# Substitutions in a minibinder against an ATP-dependent endonuclease

The target is an ATP-dependent endonuclease from Pseudomonadota, or possibly one domain of it: MPADFKCGSGVIAIKEDGVHIIAIGGTSFRRYLELARLLENRVAALRDNDGNYQQNCDERYADVICSRSRVFADRDNTRSTFEISLYQDNADLCDTLFRGPRRTLTVQEYMLANKAEAAFRLLQLHAGELTVPDYIQEALAWIRE

The starting binder has 88 residues: GEKKMKKIIQAALFLILLLQYIAAEAAAEDPDAEEEYTVSFYIEDDDEPDVAVTVTARLRGGKLDYTPSVGPAEEPELNNIILLDIFN

Co-folded model of the target and the binder:
Amino acid sequence: MPADFKCGSGVIAIKEDGVHIIAIGGTSFRRYLELARLLENRVAALRDNDGNYQQNCDERYADVICSRSRVFADRDNTRSTFEISLYQDNADLCDTLFRGPRRTLTVQEYMLANKAEAAFRLLQLHAGELTVPDYIQEALAWIRE
Amino acid sequence: GEKKMKKIIQAALFLILLLQYIAAEAAAEDPDAEEEYTVSFYIEDDDEPDVAVTVTARLRGGKLDYTPSVGPAEEPELNNIILLDIFN
Repeated sequence: MPADFKCGSGVIAIKEDGVHIIAIGGTSFRRYLELARLLENRVAALRDNDGNYQQNCDERYADVICSRSRVFADRDNTRSTFEISLYQDNADLCDTLFRGPRRTLTVQEYMLANKAEAAFRLLQLHAGELTVPDYIQEALAWIRE
Repeated sequence: GEKKMKKIIQAALFLILLLQYIAAEAAAEDPDAEEEYTVSFYIEDDDEPDVAVTVTARLRGGKLDYTPSVGPAEEPELNNIILLDIFN
């Protein structure tokens, strides 16, 4: 399935890049990285480091990576998931939004336990004000080269 | 269902983060830029029709205005691809 970059006149460069975003639920990255070796297209794979960037992101795919494919994840193993990276890059904003007087969880723990609800409130109240984690910025820059 | 709706919301957040980054680059190059960006995120499901989560962002005067929508998925034209495995 694709995710298209569509825009009026200014997106000619984005549409010209032909970038598609595909969410993989339950599908192995390895299979798609293997397929990428047979195509001329670039493939950027974004994933969580799950606490071990070297093993899970670097070594796991070394035998299937080629010059047109690259895995992107946060290199800081303490930032093991997207939600943690997002929280740490936006801590003041998230603390303000999600801190509650009766909460036993830290804000970061709350966001991990309530991913969709946290996402909804961030979109509703602070869209356009978030700092994008570096590894996501790196993936976008690389795929658009 | 409810599980698919949660994925849609998470996808919309991710798309807005991408659009925020792209628009910031455009505004840095030209503070008077007026541009419109559209990105889509495809959610596949074996038991339900596939959907596309689309966010349109309009850049004007250094500010973005976002319009998210959900609709039927269209068949892709494969070019450069970003694969995501962060919404489990």

The site has two main parts. The binder's first helix lies across a largely hydrophobic, helical face that includes target F82, A119, L123, I136 and L140. Its fourth strand, positions 81 to 84, runs between two target strands, making backbone hydrogen bonds with H20, I22 and I24 on one side and R42, A44 and L46 on the other. All structures here, and all gains, losses and neutral effects, are computed rather than measured.

1. The starting design is the running best, and the substitution is I to M at position 81. The isoleucine, in the binder's fourth strand, rests against target I22 and pairs its backbone with R42 and A44. Once this variant is adopted, the binder is predicted to hold the target more tightly. Methionine keeps the backbone bonds and contacts target V43 instead, while the pose shifts and binder I22 reaches target R144. A flexible, unbranched side chain may let the strand settle more comfortably. M81 is carried forward.

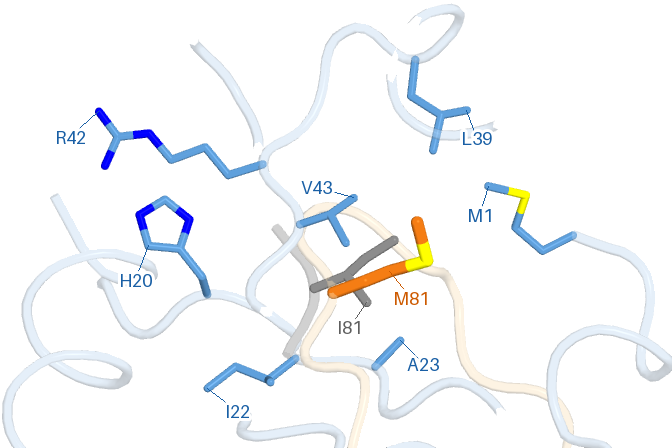
I to M at position 81, with the old side chain gray, the new one orange, and target residues including I22, R42 and V43 blue. These views use one predicted model apiece and draw its polar contacts as dashes; the text follows the consensus of the predictions, so the two can differ.

2. This trial combines Q to M at position 10 with Y to F at position 66. The glutamine, in the helix, contacts target K115, and the tyrosine, in the third strand, lies on target A127 and G128. With this pair, the modelled binder ends up binding better. Methionine adds target F82, E83 and A119 to the K115 contact, while phenylalanine keeps the tyrosine's partners. The wider nonpolar packing at position 10 is a plausible cause, but the two effects are not separated. Both substitutions stay.

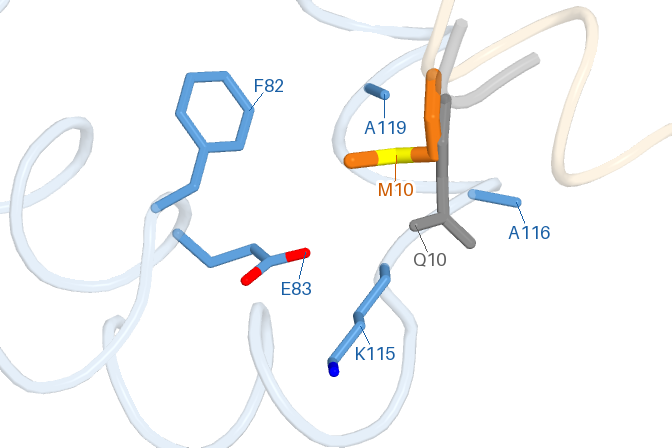
Q to M at position 10, with target F82, E83, K115, A116 and A119.

3. Two helix residues change, L to N at position 18 and I to T at position 22. The leucine touches target L140, and the isoleucine touches target I14, L140 and R144. The predicted interaction loses a great deal of strength against the running best. The binder cannot be placed reliably, so the new contacts are unknown. Presumably these polar side chains cover the hydrophobic surface around target L140 poorly, though either could be chiefly responsible. Neither is kept.

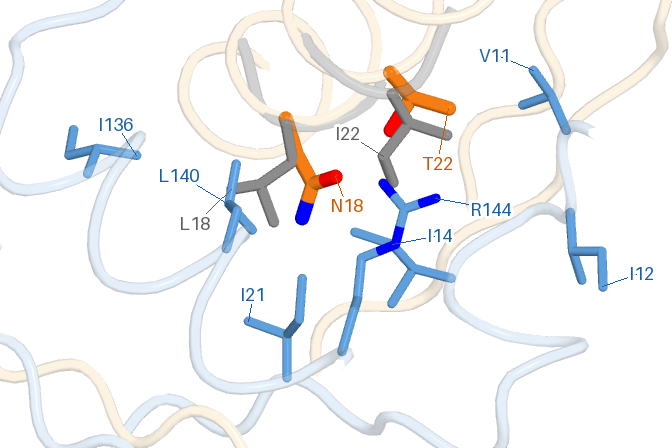
L to N at position 18 and I to T at position 22, with target residues including I14, L140 and R144.

4. Here the substitution is I to L at position 22 alone, where the isoleucine meets target I14, L140 and R144. Computed affinity roughly matches the running best. Leucine retains L140 and R144 but gives up I14, which suggests that this spot accepts more than one aliphatic shape. The running best keeps its isoleucine.

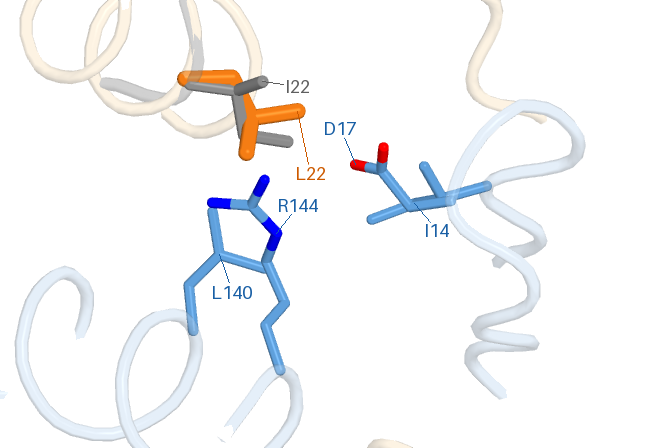
I to L at position 22, with target I14, D17, L140 and R144.

5. Next come F to V at position 66 and M to Q at position 81. The phenylalanine covers target A127 and G128, and the methionine leans on target V43. If we introduce both, we see much looser predicted binding. Valine only grazes A127, while glutamine preserves the strand's backbone bonds and trades V43 for target I22. Removing the ring and putting an amide among hydrophobic side chains could each be costly. Both are discarded.

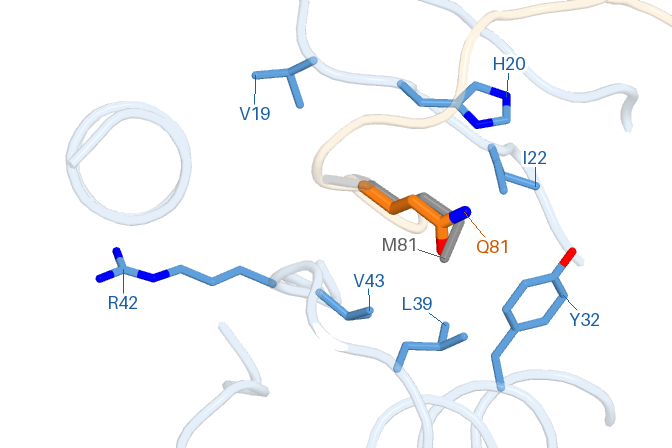
M to Q at position 81, with target residues including I22, Y32, R42 and V43.

6. The substitution E to D at position 34 shortens a binder loop residue that just brushes target S9. With it in place, the binder is expected to bind about as before. Aspartate finds no lasting partner on the target, and there was probably little to lose. The running best is unchanged.

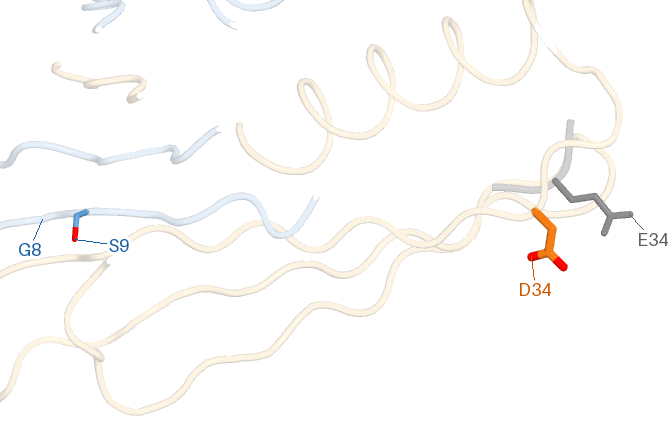
E to D at position 34, with target G8 and S9.

7. In the binder's first strand, F to V at position 41 replaces a ring that sits against target I22. The binder ends up binding better in the prediction. Although smaller, valine contacts target I21, I22 and A23, and the binder helix picks up contacts with target L122, L123 and L130. A compact, beta-branched residue suits a strand and may let the whole binder seat more closely. V41 joins the running best.

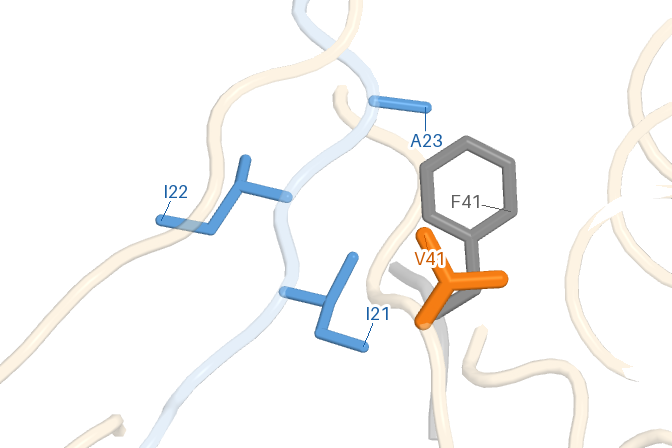
F to V at position 41, with target I21, I22 and A23.

8. The helix receives I to V at position 16 and Y to L at position 21. The isoleucine contacts target L123 and A127, and the tyrosine contacts target Q137 and L140. The modelled interaction gains strength over the running best. Both new residues keep those partners and leucine adds target V132, although binder A12 loses target L123 and binder I22 loses target L140. Leucine may fit this hydrophobic patch better than the larger ring, but the gain belongs to the pair, and both are carried forward.

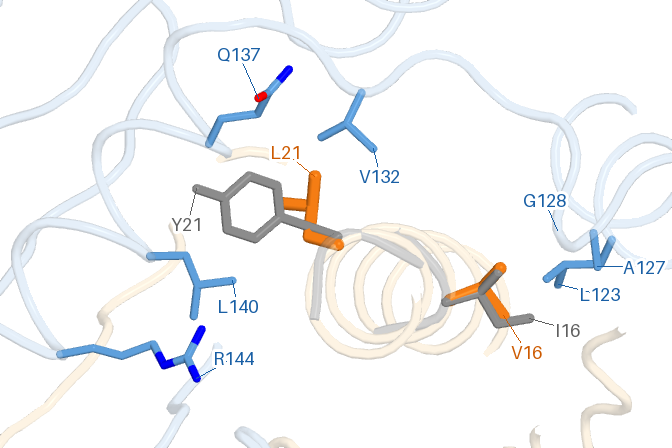
Y to L at position 21 and I to V at position 16, with target residues including L123, A127, V132, Q137 and L140.

9. This variant carries Y to L at position 37 and L to F at position 78. The tyrosine, in the first strand, skims target V11, while the loop leucine rests on target L39 and hydrogen bonds through its backbone to N41. Predicted affinity is about level with the running best. Position 37 now has no persistent contact, and the phenylalanine only brushes N41. The lost contacts appear to matter little, and neither substitution is retained.

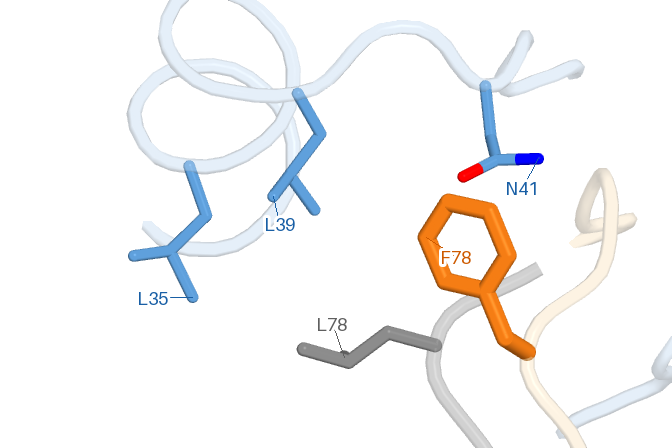
L to F at position 78, with target L35, L39 and N41.

10. The substitution I to L at position 22 returns in the current background, where the isoleucine contacts only target I14. If we introduce it, computed binding holds about steady. Leucine meets target L140 instead, apparently exchanging one hydrophobic contact for a comparable one. Isoleucine stays.

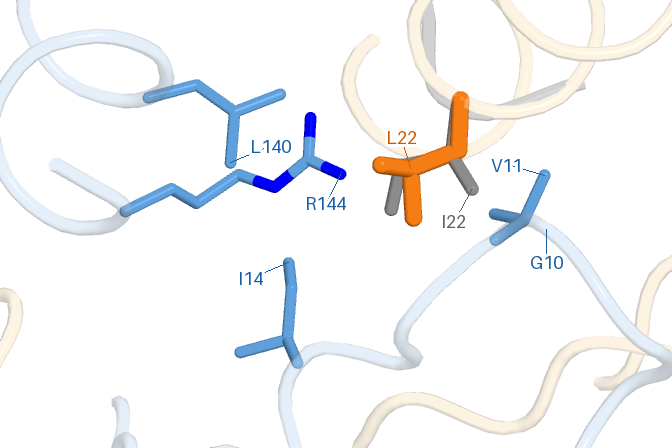
I to L at position 22, with target residues including I14, L140 and R144.

11. This trial pairs F to S at position 66 with N to R at position 79. The phenylalanine lies over target A127 and G128, and the loop asparagine contacts target G18 and H20, hydrogen bonding to the G18 backbone. Once both are made, the binder is predicted to bind far more loosely. Serine has no stable contact, and arginine loses the hydrogen bond and only grazes target G18, N41 and R42. As in trial 5, a large loss accompanies removal of the ring at position 66, which implicates it without isolating it. The pair is dropped.

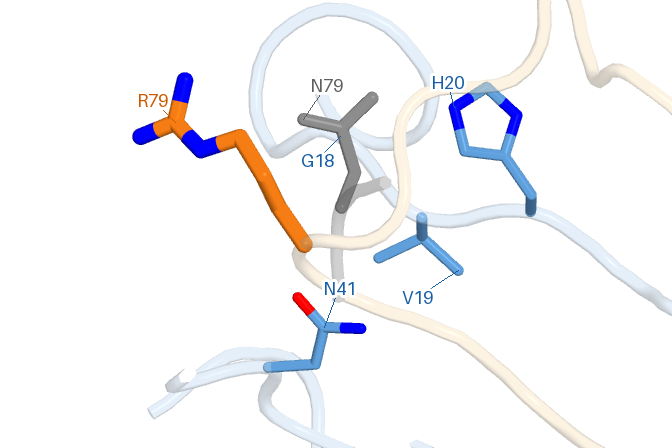
N to R at position 79, with target G18, V19, H20 and N41.

12. In the fourth strand, I to L at position 82 alters a side chain lodged against target V19, I21 and I143. The modelled binder ends up binding about as well as before. Leucine contacts target I21 and A44 and keeps the backbone bonds to H20 and I22. Intact pairing and similar hydrophobic bulk probably suffice. The running best stands.

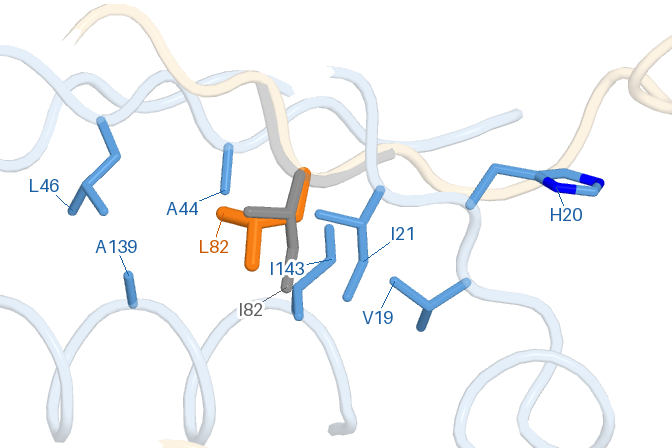
I to L at position 82, with target residues including V19, I21, A44 and I143.

13. The substitution E to S at position 77 affects a loop residue whose backbone hydrogen bonds to target H20. The computed interaction keeps roughly the strength of the running best. Serine makes only glancing contact with H20, so that bond seems to contribute little. Glutamate remains.

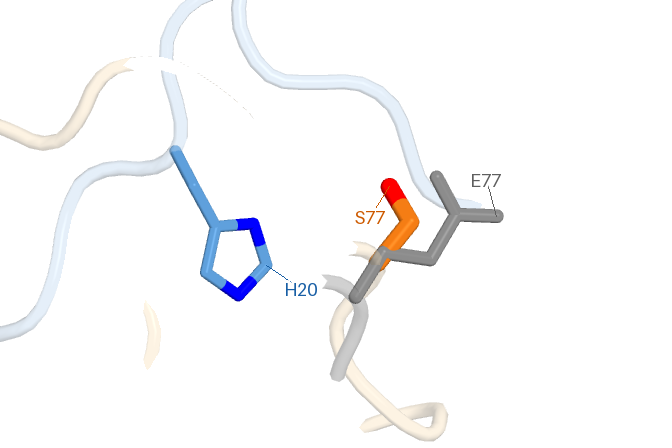
E to S at position 77, with target H20.

14. In the first strand, E to L at position 36 replaces a glutamate lying against target F5. Expected affinity is about equal to that of the running best. Leucine leaves F5 and scarcely reaches target I12, so the added hydrophobic surface probably finds little to bury against. It is not adopted.

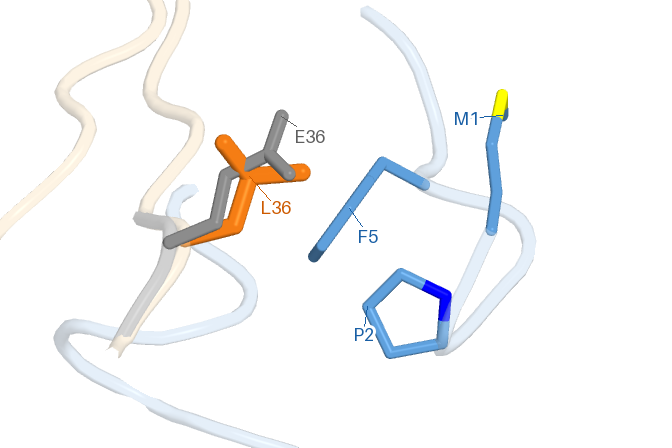
E to L at position 36, with target M1, P2 and F5.

15. The same strand takes E to K at position 35 and V to M at position 39, whose original residues lightly touch target S9 and I21, respectively. With both introduced, we see little change in predicted binding. Lysine now contacts target V11 and methionine target E16, while other contacts come and go, including the loss of binder V41 against target I22. These changes may offset one another. Neither substitution is kept.

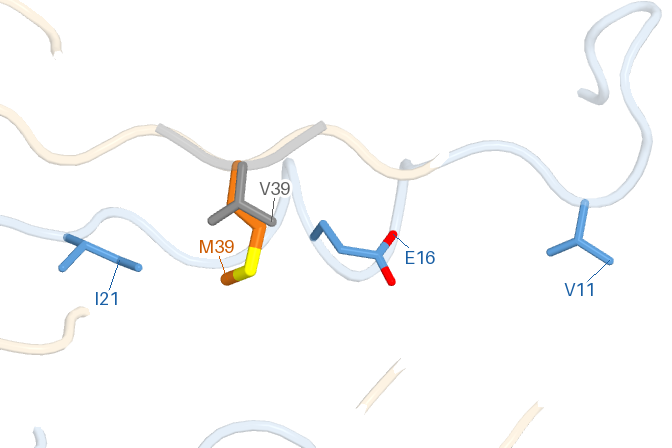
V to M at position 39, with target V11, E16 and I21.

16. Near the start of the helix, K to N at position 6 removes a charge from a residue resting on target A116. The resulting binder is predicted to bind much as before. Asparagine touches the same alanine, suggesting that this contact needs neither lysine's charge nor its length. Lysine stays.

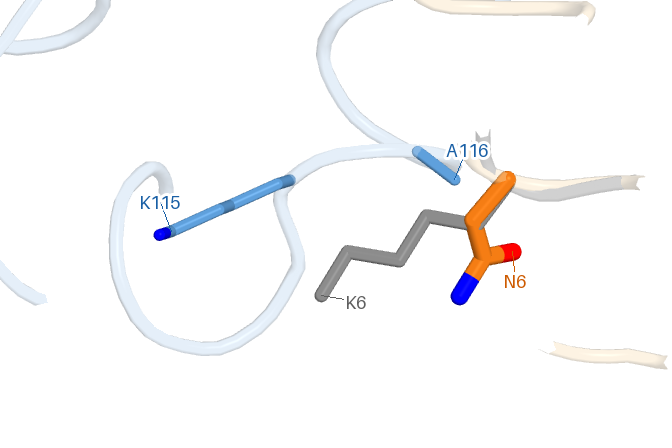
K to N at position 6, with target K115 and A116.

17. This trial combines D to Q at position 46 with L to Y at position 83. The loop aspartate grazes target G26, and the leucine, in the fourth strand, sits among target I22, I24, F29, Y32 and V43. In the model, the binder ends up binding about equally well. Glutamine has no consistent partner, while tyrosine keeps the backbone pairing and all the leucine's neighbours except F29. The pocket seems able to take a ring, with no evident benefit in this pair. The running best is retained.

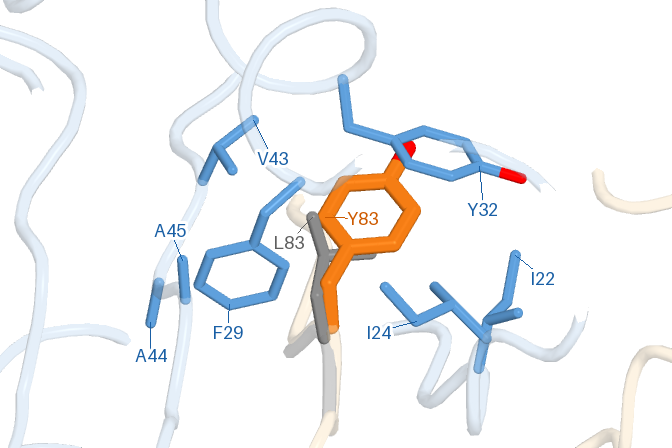
L to Y at position 83, with target residues including I22, I24, F29, Y32 and V43.

The best design overall is the one from trial 8, which is predicted to bind far better than the start. It differs by carrying M10, V16, L21, V41, F66 and M81.

Its sequence is: GEKKMKKIIMAALFLVLLLQLIAAEAAAEDPDAEEEYTVSVYIEDDDEPDVAVTVTARLRGGKLDFTPSVGPAEEPELNNMILLDIFN

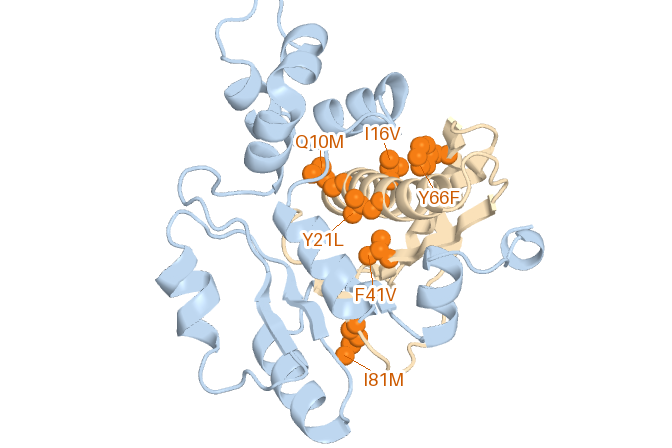
The whole final complex, with the target pale blue, the binder pale orange and the side chains that differ from the start as orange spheres.

Against this target, the predictions favor a hydrophobic helix face together with a strand paired along both edges. On the binder helix, they favor methionine at position 10 near target F82, and aliphatic residues at 16, 18, 21 and 22 along the surface from target L123 to L140, though much of that evidence comes from paired substitutions. Binder L13, F14 and L17 fill out this face, Q20 hydrogen bonds to the backbone of the target loop from G128 to L130, and E25 forms a salt bridge with target R144, but none of these is varied.

In the binder's fourth strand, the predictions favor preserved backbone pairing and largely nonpolar side chains: methionine at 81, isoleucine or leucine at 82, and leucine or apparently tyrosine at 83. Elsewhere on the binder, valine does better than phenylalanine at 41, and position 66 seems to want an aromatic ring over target A127 and G128. The changes tried at 6, 34 to 37, 39, 46, 77 and 78 make little predicted difference. The combinations to avoid are polar residues at both 18 and 22, and a small residue at 66 together with either glutamine at 81 or arginine at 79.